Researcher: The target is a nuclear transport factor 2 family protein from Nocardia vinacea.

Target sequence: MKSDSKVLDADRARRAAMVGADIGVLEQLLADDLVLVHASARVDTKETLLSAIKSGAVNYLSIDTSDESCRYLGDNVAVLSGVSAVSAEVDGSVLALTNRFVIAWHRTEKGWQAVHWQSTGLRQKPR

Starting minibinder sequence: SGEIKLYVPGLSEEDNEKAERMIRKLAEKYGVDANDAIRVASRLPARNADDTYYLLLKEYFVA

Predicted complex (target, then binder):
């Protein structure tokens, strides 16, 4: 039986919590000083990200990752990267996008917490 | 300074004005900086006003 969560398990929980709008789980998995940089370069904090989910301003429908790579820098820092395929509803529109992402995770006594999250769009021109 | 205008290369003046109005309403509704959203939208490879808005929703709001 595992006594510690692995960072991939934490990231799976983060994705599920975003889809389920589970603010309590997200509060545990996100560092209080989280910096999230969107593909547009807009910066969210933990509070603005959670507010958007809690209010329904962004309703995540599915989040699937692939091509994951995880680098451990000692025992307490993990840099997780990969490709994220997201479906979400914003302002009445159902959107789909694919990002290359990097999330720096920090292991604390409360478990792994995301501290920095960067996305780069895998943009395709419409035909 | 004041309000900036949306200019997406390749869109008509009418399409730019329509997209700008949609983006300003969105920014007010969601409490984000309208000028910042306009700057982001001006860099998107959009074909028309609706496409500009759709691409902005994806890149500005979705993690």

Modeller: Every structure and binding outcome here is predicted from a modelled interface, not measured.

Researcher: The first mutant carries binder edits L26A and V62S. L26 rests against target D91, while V62 packs against target V86, A88 and L97 and hydrogen-bonds to target H38 through its backbone. What happens?

Modeller: It scores far below the starting design, which remains the parent sequence. No reliable bound arrangement emerges. Both edits remove nonpolar surface, so lost packing is a plausible cause, but their effects cannot be separated.

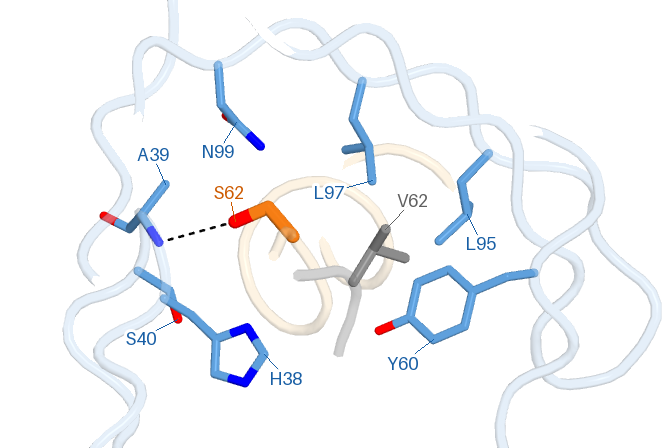
Binder edit V62S is shown near target H38, L95 and L97, with the old side chain gray, the new one orange and target residues blue. Each close-up shows one of several predicted models, with close polar atoms joined by dashes; the text follows the consensus of the predictions, so the two can differ.

Researcher: What about Y30R with E59I? Binder Y30 touches target A57 and D91, bonding to the D91 backbone. Binder E59 forms a salt bridge with target R123 and backbone hydrogen bonds with target S40.

Modeller: The predicted effect is positive, and both edits enter the parent sequence. R30 lies against target A57 and bonds to its backbone. I59 gives up the salt bridge, keeps the backbone bonds and packs against target A39 and S40. Either new fit could account for the gain.

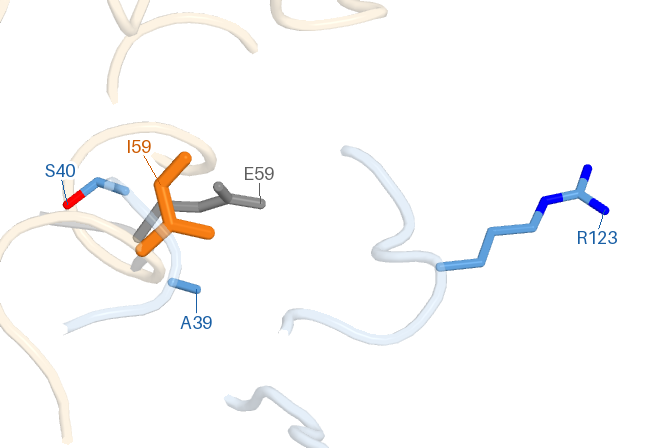
Binder edit E59I is shown with target A39, S40 and R123.

Researcher: Next are L55I, K58V and A63V. L55 touches target Q124 and P126. K58 lies along target L95, A96 and L97, bonding to the backbones of A96 and K125. A63 meets target L36 and W117, with a backbone bond to target Y60.

Modeller: This mutant is predicted to bind much worse. I55 shifts to target K125, and V58 keeps target L95 and L97 but loses the hydrogen bonds. V63 moves to target V86 and N99, its backbone bonding to target H38 and A39. A branched residue may fit alanine's site poorly, though all three edits could contribute.

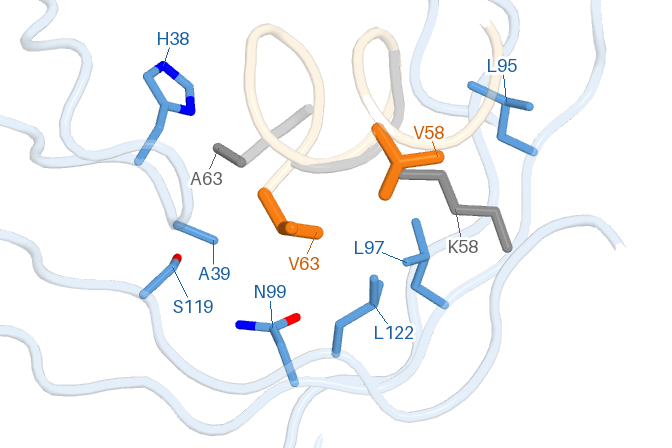
Binder edits A63V and K58V appear with target H38, A39, L95, L97 and N99.

Researcher: How do D51E, L57I and I59L fare? D51 touches target P126, L57 covers target V90 and L95, and I59 sits against target A39 and S40.

Modeller: They score about level with the parent sequence, which stays. E51 and I57 keep the same partners, while L59 loses the packing but retains its backbone bonds to target S40. That suggests those bonds matter more than this side chain's packing.

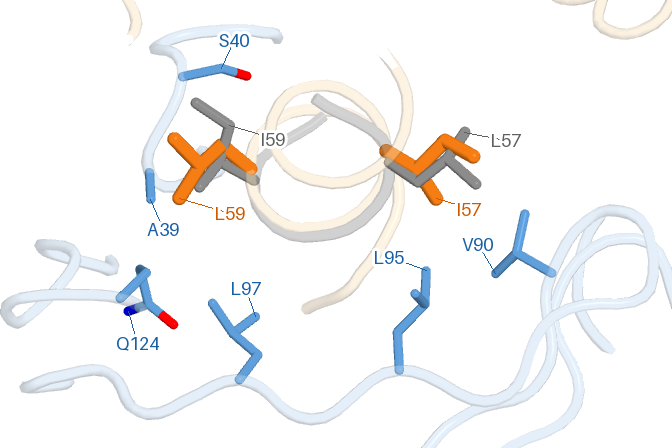
Binder edits I59L and L57I appear with target A39, S40, V90 and L95.

Researcher: And I59E with A63S? I59 has those contacts with target A39 and S40, and A63 nestles against target L36 and W117.

Modeller: The predicted effect is strongly negative. E59 keeps only the backbone bonds. S63 loses target L36 but hydrogen-bonds to target H38 and S119, and elsewhere contacts with target S93 and P126 disappear. Lost packing may outweigh the new bonds in this combination, but neither edit can be blamed alone.

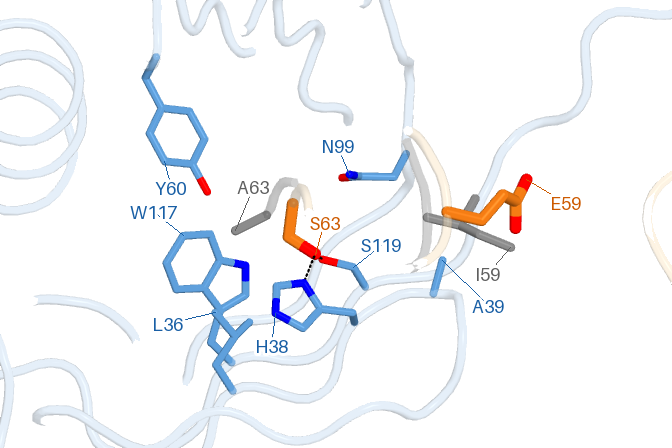
Binder edits A63S and I59E are drawn with target L36, H38, A39, W117 and S119.

Researcher: Consider R30I, L55E and V62T. R30 bonds to the backbone of target A57, L55 touches target Q124 and P126, and V62 sits among target V86, A88 and L97.

Modeller: That mutant scores far below the parent sequence. I30 only grazes target A57, and E55 has no lasting partner. T62 leaves target V86 and A88 and hydrogen-bonds to target H38, A39 and S119. Its hydroxyl may draw it away from the nonpolar patch, although the other losses could matter as much.

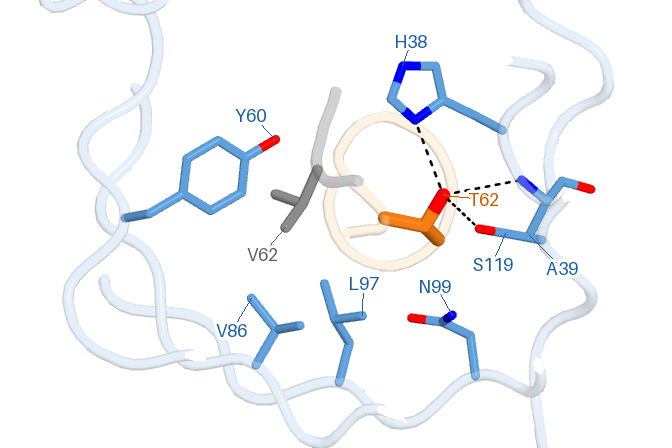
Binder edit V62T is drawn with target H38, A39, V86, L97 and S119.

Researcher: What do Y53K, I59E and F61Y do? Y53 hydrogen-bonds to target D91, I59 contacts target A39 and S40, and F61 just brushes target H38, R42, V58, Y60 and V90.

Modeller: The mutant is predicted to bind better and becomes the parent sequence. K53 lies against target D91 and forms a salt bridge with it. E59 keeps target A39 and the S40 bonds, while Y61 remains loosely engaged. Pairing a positive side chain with the aspartate is the likeliest benefit, though it is not isolated.

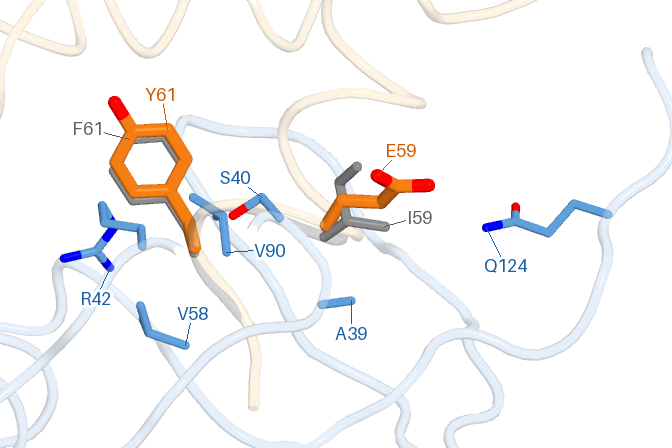
Binder edits I59E and F61Y are shown with target A39, S40, R42, V58 and V90.

Researcher: Now R47D, K58E and Y61F. R47 touches the similarly charged target R127. K58 lies across target L95 and L97 and bonds to the A96 backbone, while Y61 makes only glancing contacts.

Modeller: This scores below the parent sequence. D47 and E58 gain salt bridges to target K125 and R123 respectively, and F61 stays peripheral. Glutamate cannot donate lysine's hydrogen bond to target A96, which may contribute, but the contacts do not clearly explain the drop.

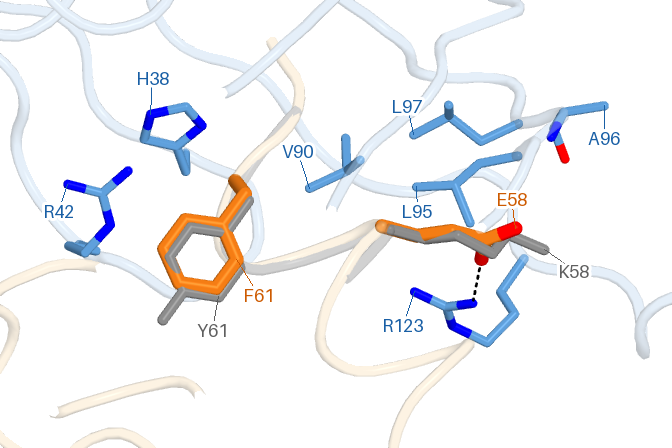
Binder edits K58E and Y61F appear with target V90, L95, A96, L97 and R123.

Researcher: What about R47K and E59D? R47 sits against target R127, and E59 touches target A39 and bonds to target S40.

Modeller: The predicted effect is neutral, so the parent sequence stands. K47 still meets target R127. D59 keeps the backbone bonds and adds a salt bridge to target R123, but binder K58 now sits near that positive charge and loses its bond to target A96. These changes may cancel.

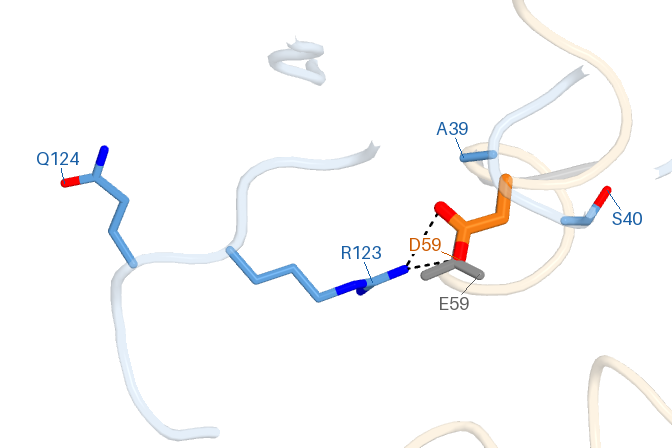
Binder edit E59D is drawn with target A39, S40, R123 and Q124.

Researcher: Suppose E59D comes with P45A instead. E59 has the same partners as before, and P45, in a binder loop, has no persistent target contact.

Modeller: Predicted binding is much worse, and the binder cannot be placed with confidence. Since E59D is tolerated alongside R47K, suspicion falls on P45A. Proline restricts the backbone and may hold the loop that positions the third helix.

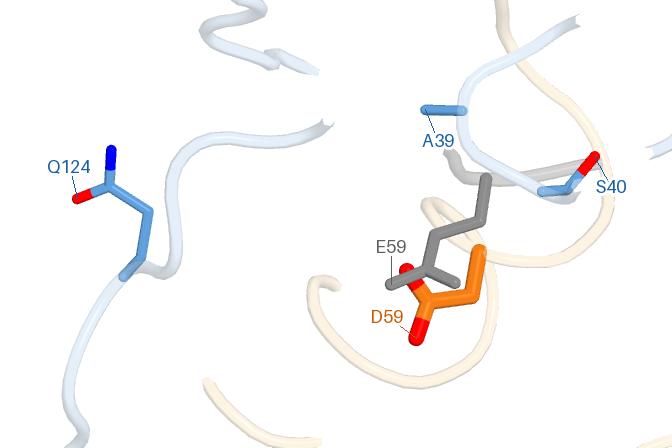
Binder edit E59D is shown beside target A39, S40 and Q124.

Researcher: Then R30L, R47D and V62Y? R30 touches target A57 near target R42, and R47 meets target R127. V62 packs against target Y60, A88 and L97, with a backbone bond to target H38.

Modeller: The mutant scores far below the parent sequence, with no dependable complex to inspect. Tyrosine may be too large for valine's site, though the edits also remove two positive charges.

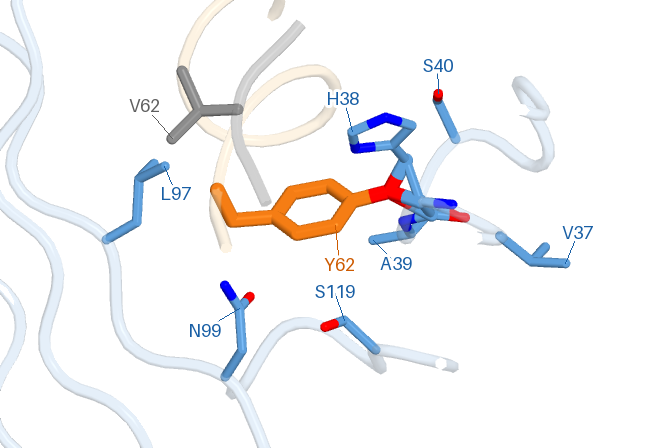
Binder edit V62Y appears with target H38, A39, L97, N99 and S119.

Researcher: How about L26V with A63S? L26 touches target D91, and A63 contacts target L36 and W117, with its backbone bonded to target Y60.

Modeller: It scores above the parent sequence, and both edits are carried forward. V26 still reaches target D91. S63 keeps target W117 and Y60 and adds hydrogen bonds to target H38 and S119, while binder Y61 settles onto target V90. A small hydroxyl plausibly suits this partly polar site. Yet A63S also appears in the earlier low-scoring pair with I59E, so any benefit seems to depend on the surrounding sequence.

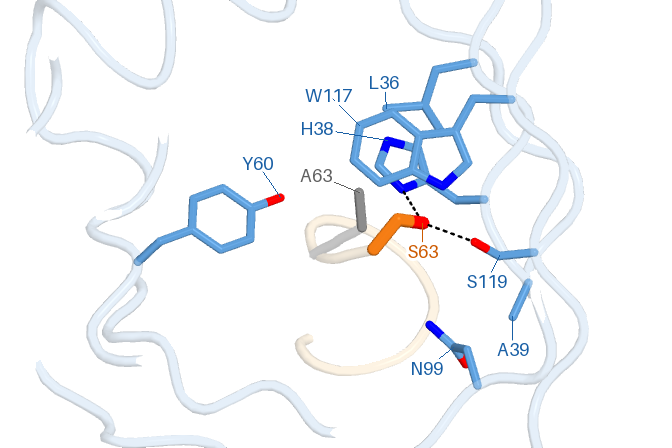
Binder edit A63S is shown with target L36, H38, Y60, W117 and S119.

Researcher: Next come D51Y and Y60L. D51 forms a salt bridge with target R127. The binder's own Y60 lies against target S40 and R42, bonding to R42 through its backbone.

Modeller: The predicted effect is large and negative, and no trustworthy binding geometry remains. Losing the charge pair, the broad aromatic surface or both could be responsible.

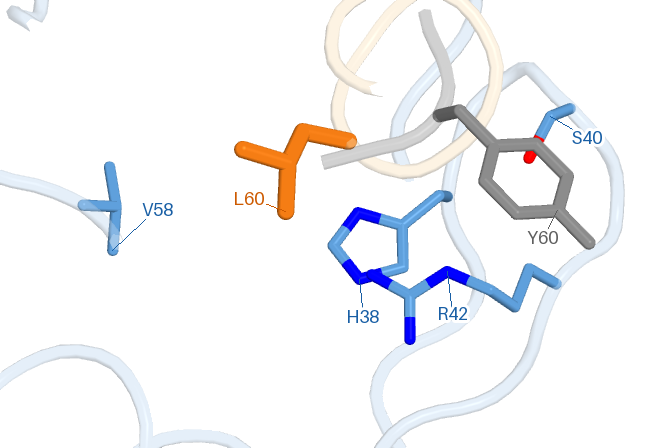
Binder edit Y60L is drawn with target H38, S40, R42 and V58.

Researcher: And D51E with S63T? D51 pairs with target R127, while S63 bonds to target H38, S119 and Y60 and touches W117.

Modeller: This one is predicted to bind worse. E51 finds no steady partner. T63 gains target L36 and keeps the other contacts except the bond to target S119. Each edit adds just one carbon, which may be enough to misalign a polar contact.

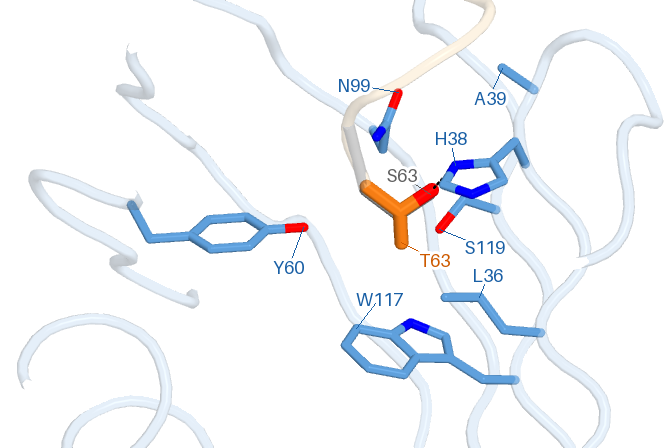
Binder edit S63T appears with target L36, H38, W117 and S119.

Researcher: What happens with K53Y, E59K and Y61F? K53 pairs with target D91, E59 contacts target A39 and S40, and Y61 rests on target V90.

Modeller: Together they score far below the parent sequence. Y53 replaces the salt bridge with a hydrogen bond, K59 keeps only its backbone bonds, and F61 merely skims target V90, which binder L57 also loses. Weaker charge pairing and looser packing probably share the blame.

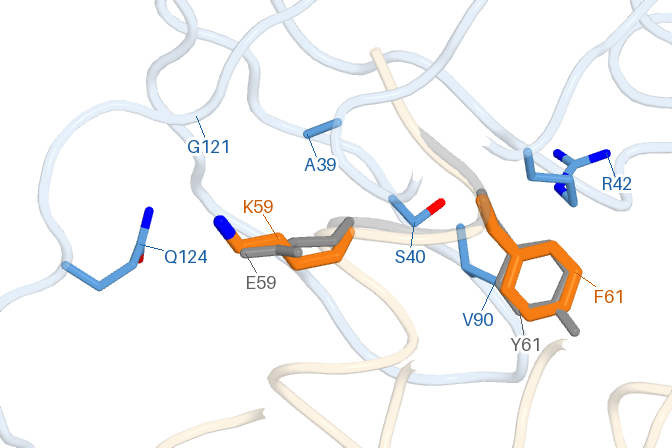
Binder edits E59K and Y61F are shown with target A39, S40, R42 and V90.

Researcher: Take R47K, Y61W and V62N. R47 touches target R127 and bonds to its backbone, Y61 meets target V90, and V62 sits among target Y60, A88 and L97.

Modeller: The mutant is predicted to bind far worse, and its placement is uncertain. R47K is tolerated in an earlier mutant, so the bulky tryptophan or polar asparagine is more suspect. Every replacement of binder V62 so far accompanies a large drop, though always with other edits.

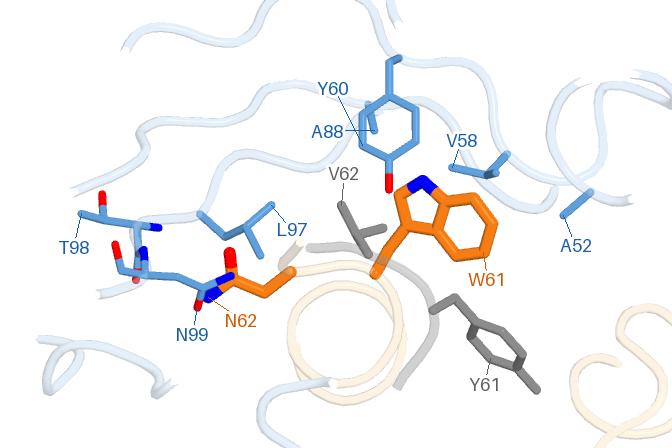
Binder edits V62N and Y61W are overlaid on the parent sequence's pose, with target V58, Y60, A88, L97 and N99.

Researcher: What about V40L and Y60S? V40, on the binder's second helix, touches target S40, and binder Y60 covers target S40 and R42.

Modeller: The predicted effect is strongly negative. L40 reaches target S40 and R42, while S60 hydrogen-bonds to target S40 and keeps its R42 contacts. The first helix's contacts also rearrange, with binder V26 leaving target D91 and R30 pairing with it. As with Y60L, losing the aromatic ring may be costly, though the larger L40 could also disturb the fit.

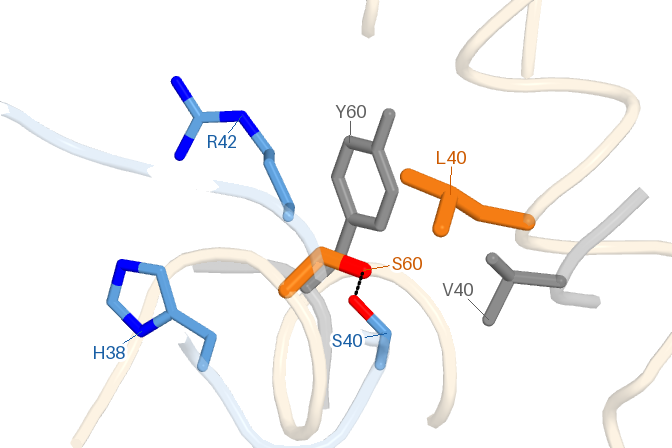
Binder edits Y60S and V40L are drawn with target H38, S40 and R42.

Researcher: And R30L with L57K? R30 lies against target A57 near target R42, and L57 covers target V90 and L95.

Modeller: It scores far below the parent sequence and yields no convincing bound structure. Lysine would put a charge against a nonpolar patch, which is usually costly. However, every mutant replacing binder R30 with leucine or isoleucine also falls sharply, so either edit may be responsible.

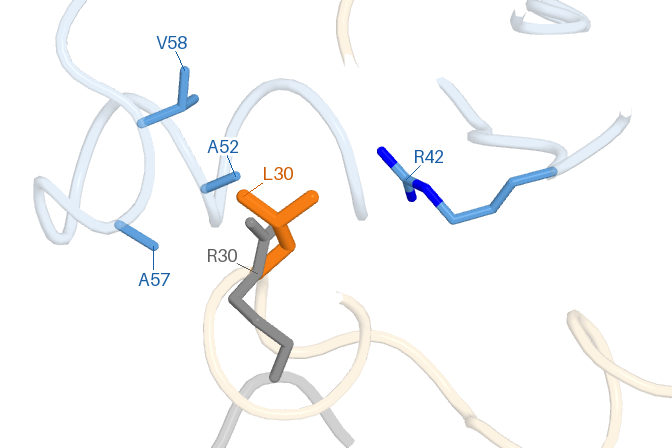
Binder edit R30L appears with target R42, A52, A57 and V58.

Researcher: Which design comes out best overall?

Modeller: The parent sequence established by L26V and A63S, which is predicted to bind far better than the start and has a confidently modelled interface. It carries L26V, Y30R, Y53K, F61Y and A63S, with position 59 back at glutamate.

Final sequence: SGEIKLYVPGLSEEDNEKAERMIRKVAEKRGVDANDAIRVASRLPARNADDTKYLLLKEYYVS

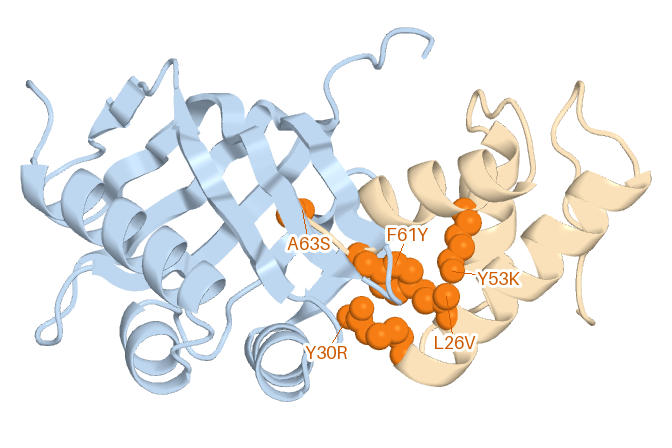
The whole final complex is shown with the target pale blue, the binder pale orange and side chains that differ from the start as orange spheres.

Researcher: So what does this target want from a binder?

Modeller: The predictions favor an interface carried by the binder's third helix and tail, although grouped edits make each preference an inference. Nonpolar contacts come from valine at 62 against target Y60, A88 and L97, leucine or isoleucine at 57 against target V90 and L95, and the long stem of lysine at 58 across target L95 and L97. Tyrosine is favored at 60, over target S40 and R42, and at 61, beside target V90.

Around these, the predictions favor lysine at 53 for target D91, aspartate at 51 for target R127, arginine at 30 by target A57 and, in the final context, serine at 63 for target H38 and S119. Position 59 bonds to target S40 through its backbone and can accept acidic or aliphatic side chains.

They disfavor polar or bulky residues at 62, branching at 63, a charge at 57, aliphatic residues at 30, and loss of the ring at 60 or the proline at 45. Extra hydrogen bonds or salt bridges do not by themselves improve predicted binding, especially when existing packing is lost.